# Editing a nanobody against a thiamine-binding protein domain

The target was a thiamine-binding protein domain-containing protein from Thermoleophilia.

Target sequence: MATADLTVIGLGRPDPSAGAYIAAIQRRLAEQDKVGYRMHAMGTSLEGSTADILALVGELHAVPFAEGLPRVYTVLKLDERRDRPEQTLDDKVASVERHLAEGASEGGAGE

Starting nanobody, numbered sequentially along the chain: EVQLVESGGGLVQAGGSLRLSCVASGITLSDWGLAWYRQPPGNERDWVATIQDDTTIYADSVKGRFTVSRDNAKNTLYLQMNSLEPEDTATYYCWDGGHRIWGQGTLVTVSS

All structures and binding effects described here were computed, and none has been tested by experiment.

## Round 1: D31W

The starting design served as the first reference. Its D31, in CDR1, formed a salt bridge and a backbone hydrogen bond with target R38. This edit replaced the aspartate with tryptophan.

Predicted binding was essentially unchanged, and the reference was kept. W31 lost both polar contacts and lay against R38 instead, while binder T50 gained contact with target Y37. An aromatic ring can sit favorably along an arginine side chain, which may have offset the lost charge pair.

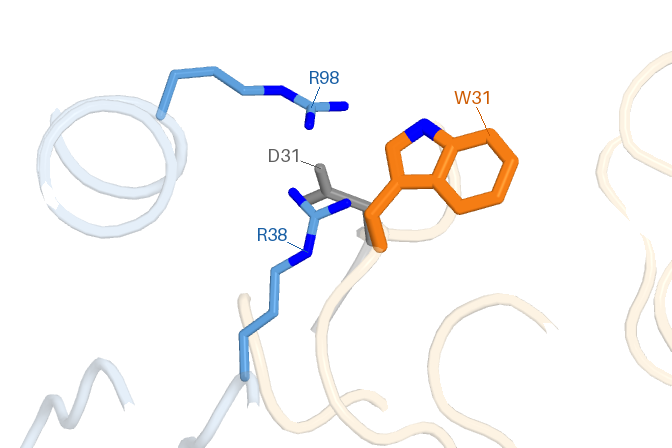
D31W near target R38 and R98, with the old side chain in gray, the new one in orange and target residues in blue. Only one of the repeated predictions is pictured each time, with dashes for its possible hydrogen bonds; the text goes by what most predictions agree on, which may be fewer bonds.

## Round 2: D31S

The same aspartate, paired with target R38, was changed to serine, which is small, polar and uncharged.

The modelled interaction got weaker, so D31 stayed. The variant could not be placed reliably on the target, leaving its contacts unknown. Loss of charge alone was an unlikely explanation, since tryptophan had been tolerated. Serine may have been too small to engage R38 in any useful way.

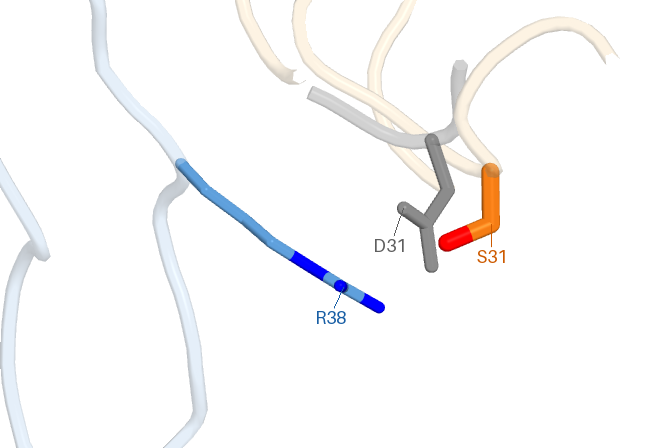
D31S beside target R38.

## Round 3: Q52E

Binder Q52, in CDR2, rested against target R38 and M39 and hydrogen-bonded to the M39 backbone. Glutamate kept its shape but exchanged the amide for a carboxylate.

This was predicted to impair binding severely, and the edit was dropped. No dependable model of the complex emerged. Glutamine can donate a hydrogen bond to a backbone carbonyl, whereas charged glutamate cannot. The edit may therefore have left a poorly satisfied charge against the target strand, a cost that nearby R38 apparently did not repay.

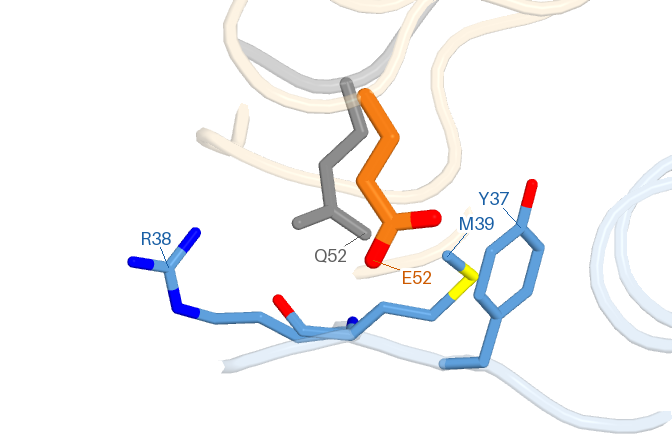
Q52E laid onto the reference pose, with target Y37, R38 and M39.

## Round 4: G33A

Binder G33, in CDR1, made a backbone-to-backbone hydrogen bond with target Y37. Alanine added a methyl group at this position.

The modelled interaction became much stronger, and the G33A design became the reference. A33 kept the hydrogen bond and also pressed against target Y37. In CDR3, W95 traded contact with target D33 for G36, and R100 reached target E47. The methyl may have filled a small gap or steadied the loop in a design that had little other packing around target Y37.

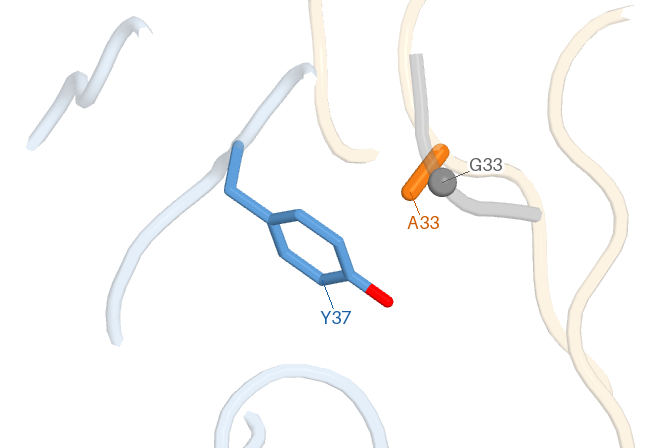
G33A next to target Y37.

## Round 5: T50M

Binder T50, in CDR2, only grazed target A30 and Y37 in the new reference. It was replaced with the longer, nonpolar methionine.

The edit was predicted to improve binding and was carried forward alongside A33. M50 made contact with target A30, Y37 and M39, and binder W95 also came against target Y37. These target residues formed a largely hydrophobic patch between a helix and a strand. A flexible methionine probably covered it more fully than the short, partly polar threonine could.

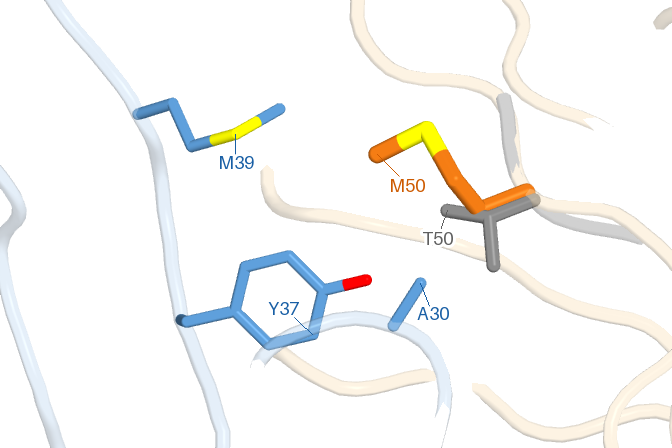
T50M among target A30, Y37 and M39.

## Round 6: I57H

Binder I57, in CDR2, leaned on Q26 in the target helix. Histidine put a polar ring in place of its branched hydrocarbon side chain.

Predicted binding weakened, and the reference retained I57. H57 still touched Q26 and added a hydrogen bond to it, while binder D31 gained packing against target R38. These contacts did not explain the decline. Possibly the new hydrogen bond was worth less than the nonpolar fit of isoleucine, since a polar group must shed water to bind.

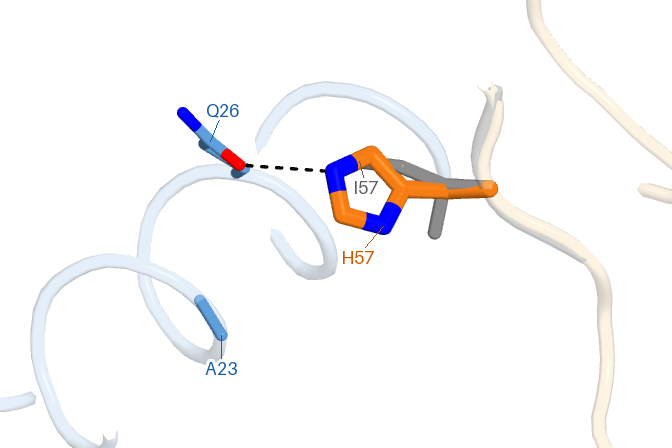
I57H near target A23 and Q26.

## Round 7: M50P

Binder M50 spanned target A30, Y37 and M39. This round substituted proline.

The modelled interaction got far weaker, and methionine was kept. The variant had no trustworthy bound position to inspect. Proline lacks the reach of methionine, and it also restricts the backbone and removes an amide hydrogen. It may have both uncovered the hydrophobic patch and distorted the start of CDR2.

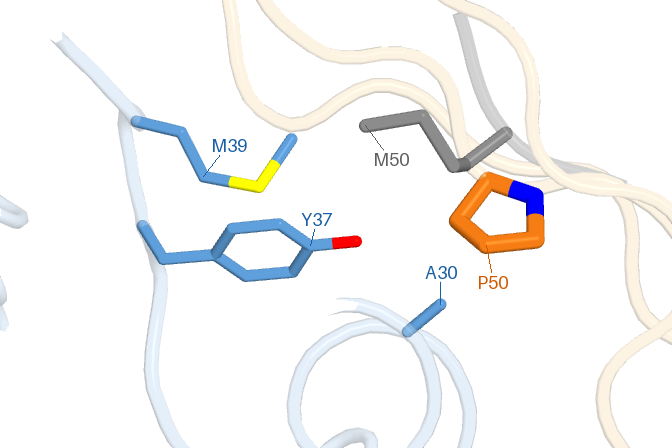
M50P laid onto the reference pose, with target A30, Y37 and M39.

## Round 8: I57V

Binder I57, still resting on target Q26, was shortened by one carbon to valine.

Predicted binding was sharply impaired, so the reference did not change. V57 remained against Q26, but binder M50 lost contact with target A30. The full isoleucine side chain may have helped seat CDR2 against the helix, although the contacts hardly accounted for so large an effect. Together with histidine, this suggested that both size and chemistry mattered here.

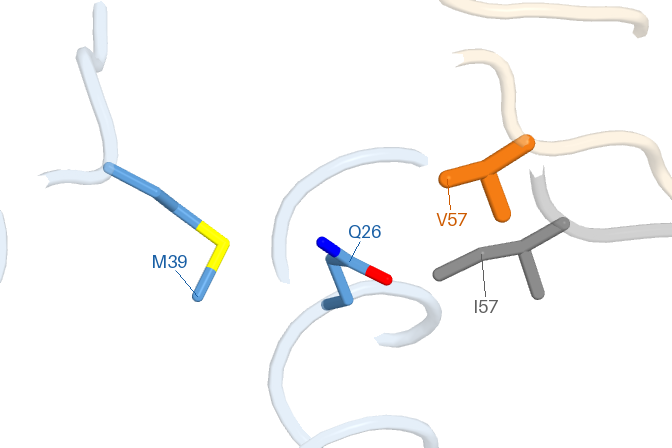
I57V with target Q26 and M39.

## Round 9: G97S

Binder G97, in CDR3, had only faint contact with target G36 and Y37. Serine introduced a short side chain bearing a hydroxyl.

This strengthened the modelled interaction, and the design carrying A33, M50 and S97 became the reference. S97 fitted against target G36 and Y37 and hydrogen-bonded to the backbone of the latter. Binder W95 lost contact with both residues. The exchange was probably favorable because serine was small enough to approach the strand closely and could satisfy a polar backbone group there.

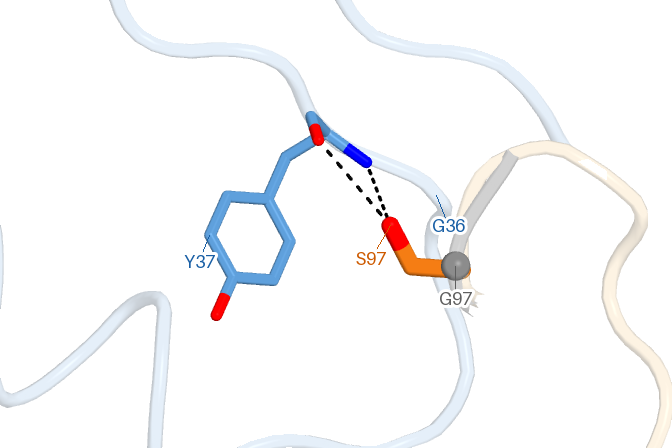
G97S beside target G36 and Y37.

## Round 10: A33G

Binder A33 touched target Y37 and shared a backbone hydrogen bond with it. This edit restored glycine, now in the presence of M50 and S97.

The predicted effect was neutral, and A33 stayed in the reference. G33 kept the hydrogen bond but lost the packing. Binder Y37 gained a hydrogen bond to the backbone of target E31, while binder R45 lost its salt bridge with target D33 and binder W95 left target V35.

The large benefit of alanine in round 4 thus appeared to depend on context. With M50 and S97 also touching target Y37, the methyl may have become dispensable.

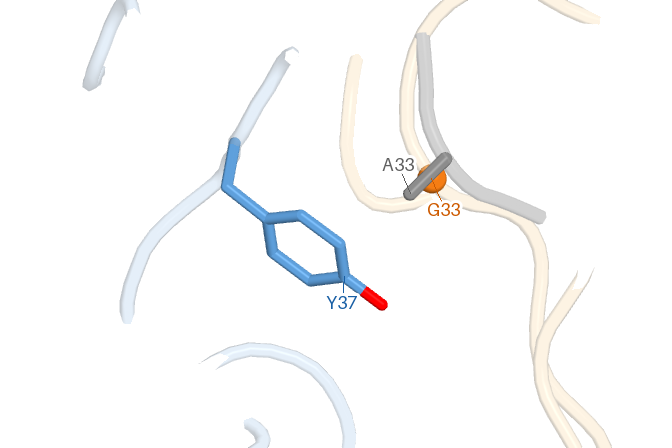
A33G next to target Y37.

## Round 11: I27L

Binder I27, in CDR1, had no persistent contact with the target. It was exchanged for its isomer, leucine.

Modelled binding held steady, and the edit was not adopted. L27 made no lasting contact either, consistent with a conservative change away from the binding surface.

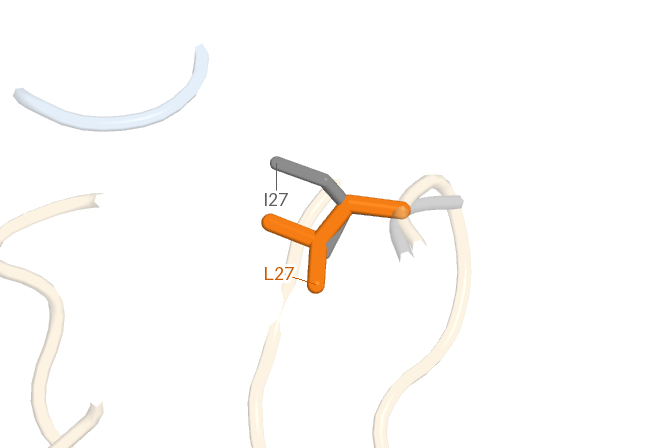
I27L, with no target residue close enough to be drawn.

## Round 12: W32E

Binder W32, in CDR1, lay across two target strands, touching G36, Y37 and R38 on one and S45, L46 and E47 on the other. It was changed to glutamate.

A large loss of binding was predicted, and W32 was retained. The binder's placement on the target became uncertain. Glutamate could not supply the broad, flat surface of the indole ring, which probably anchored the loop. Its negative charge near target E47 may have added to the cost.

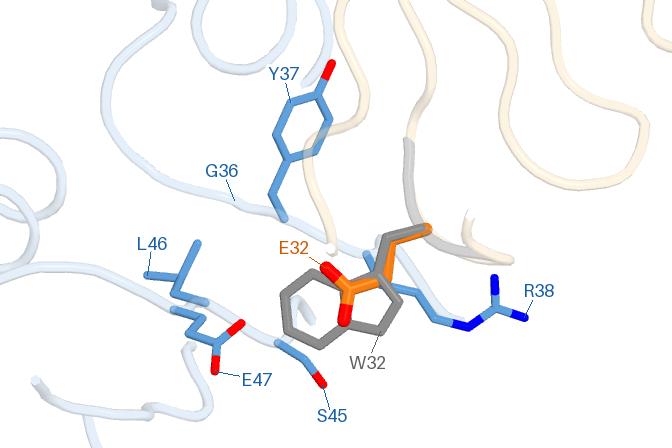
W32E laid onto the reference pose, with target G36, Y37, R38, S45, L46 and E47.

## Round 13: R100K

Binder R100, in CDR3, brushed target M1, G36, E47, G48 and K92. Lysine preserved the positive charge with a smaller end group.

The modelled interaction was about as strong as before, and the reference kept arginine. K100 formed a hydrogen bond to the backbone of target K34. That loop contact may simply have replaced several loose ones of similar total value.

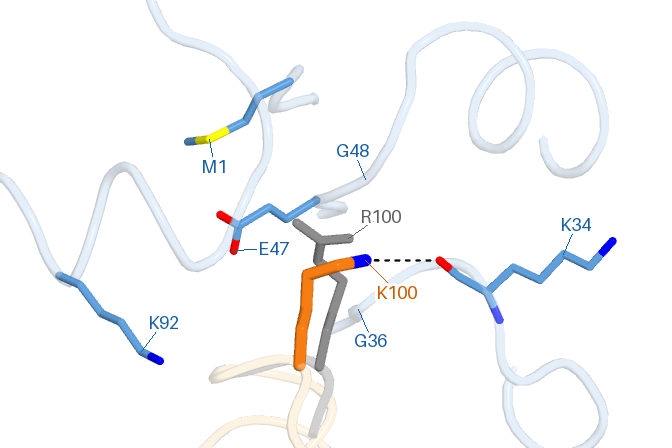
R100K with target M1, K34, G36, E47, G48 and K92.

## Round 14: R100Y

The same arginine, with its light contacts around target M1 and E47, was replaced by uncharged, aromatic tyrosine.

Predicted binding showed no clear change, so R100 remained. Y100 settled against target M1 and K34 and hydrogen-bonded to the K34 backbone, and binder W95 regained target G36. With three different side chains faring alike, position 100 seemed to be a tolerant edge site that did not require a positive charge.

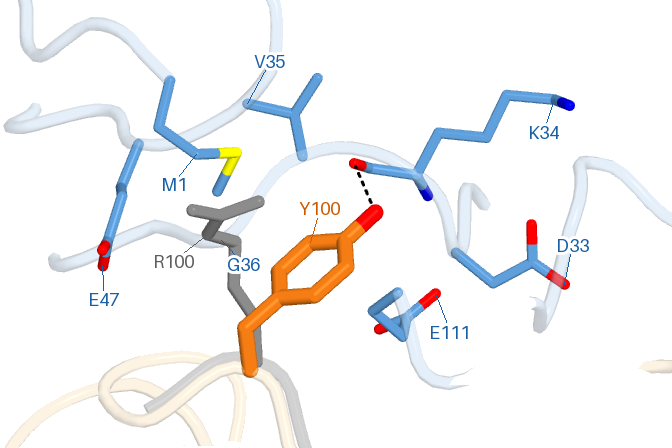
R100Y near target M1, D33, K34, V35, G36 and E47.

## Round 15: D31N

In this reference, binder D31 held target R38 through a backbone hydrogen bond, without the salt bridge of the starting design. Asparagine removed the charge while preserving size.

The edit made no appreciable difference to predicted binding and was not carried forward. N31 kept the hydrogen bond. As with tryptophan earlier, the negative charge appeared unnecessary when the replacement could still engage R38.

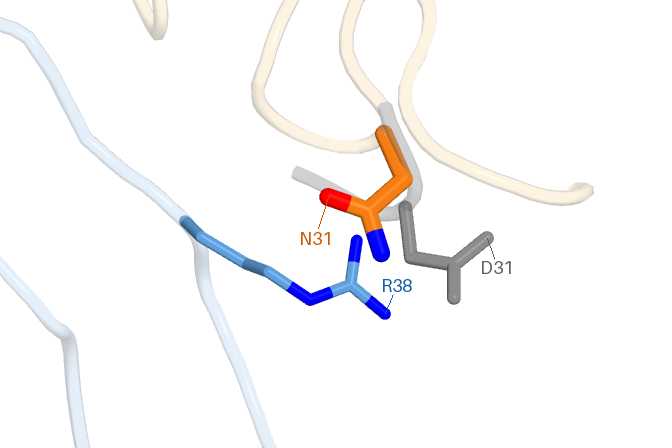
D31N beside target R38.

## Round 16: A59S

Binder A59, in CDR2, was in marginal contact with target R27. Serine added a hydroxyl to it.

The modelled interaction neither strengthened nor weakened appreciably, leaving the reference in place. S59 also only skimmed R27, and its hydroxyl apparently found no partner on the target.

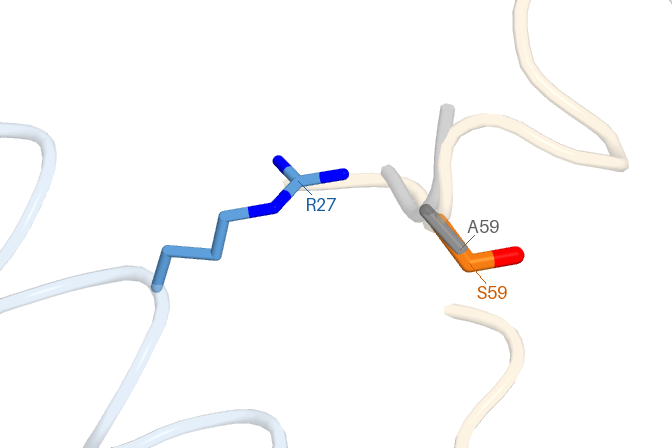
A59S near target R27.

## Round 17: Y58V

Binder Y58, in CDR2, hydrogen-bonded to target R27 through its backbone. The aromatic side chain was replaced with the smaller, branched valine.

Binding was predicted to stay about the same, and Y58 was kept. The binder shifted on the target, and V58 retained only slight contact with R27. The lost hydrogen bond may have contributed little, or the new placement may have compensated for it.

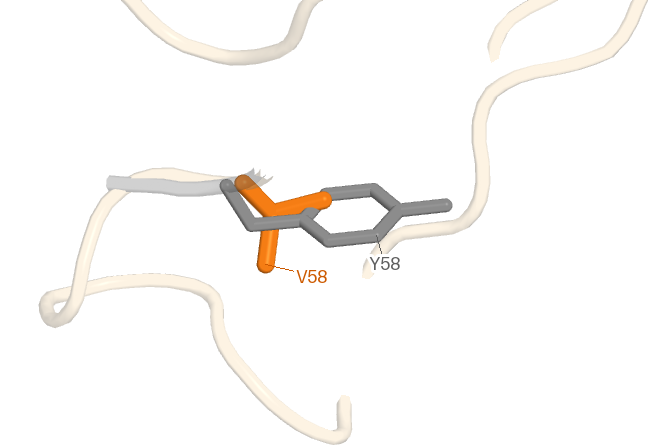
Y58V, with no target residue close enough to be drawn.

## Round 18: Y58E

Binder Y58, with its backbone bond to target R27, was changed to negatively charged glutamate.

Predicted binding remained level with the reference, and the edit was set aside. E58 lost the hydrogen bond and formed no salt bridge, making only glancing contact with R27. A nearby opposite charge seemed to offer little when the side chains did not pair.

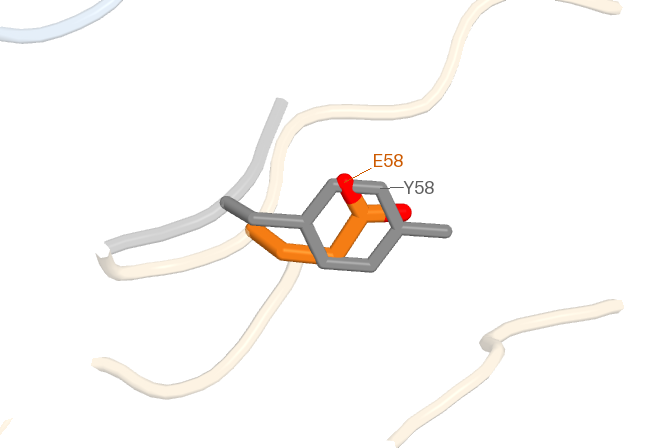
Y58E, with no target residue near enough to appear.

## The final design

The best design was the reference from round 9, carrying G33A, T50M and G97S. It was predicted to bind much more strongly than the starting nanobody, and its interface was modelled with confidence.

Final sequence: EVQLVESGGGLVQAGGSLRLSCVASGITLSDWALAWYRQPPGNERDWVAMIQDDTTIYADSVKGRFTVSRDNAKNTLYLQMNSLEPEDTATYYCWDSGHRIWGQGTLVTVSS

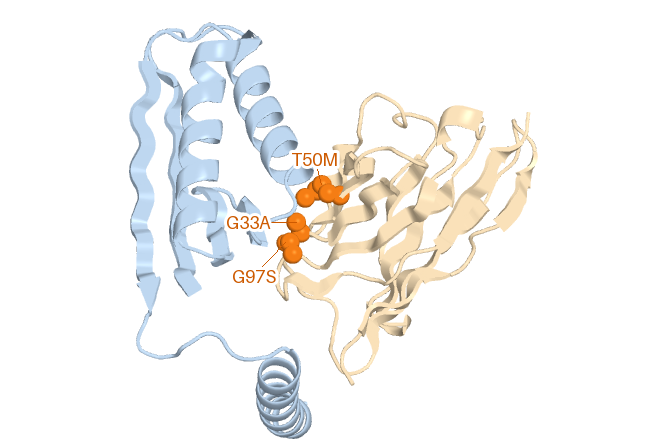
The final complex, with the target in pale blue, the binder in pale orange and side chains that differ from the start as orange spheres.

## What the predictions favor on this target

The predictions favored close coverage of the target strand from G36 to M39 and the neighboring helix. Binder W32 supplied a broad aromatic surface across two strands, and Q52 offered a neutral amide to the backbone of target M39. All three retained edits touched target Y37: a long hydrophobic side chain at binder position 50, a small hydrogen-bonding one at 97, and alanine at 33, although glycine served equally well there once the other two were present. Against target Q26, isoleucine was the preferred residue of those tried at binder position 57.

The binder framework completed the modelled interface. Its Y37 hydrogen-bonded to the backbone of target A30 and Q32, W47 covered target A30 and E31, and R45 and D60 formed salt bridges with target D33 and R27, respectively. These positions were never edited, so their importance was untested.

The predictions argued against glutamate at binder position 32 or 52, proline at 50, valine or histidine at 57, and serine at 31. Position 31 otherwise accepted residues that could engage target R38, while binder positions 27, 58, 59 and 100 tolerated the substitutions tried without benefit. Extra hydrogen bonds near the rim brought no predicted gain, and the improvements came from a closer fit around target Y37.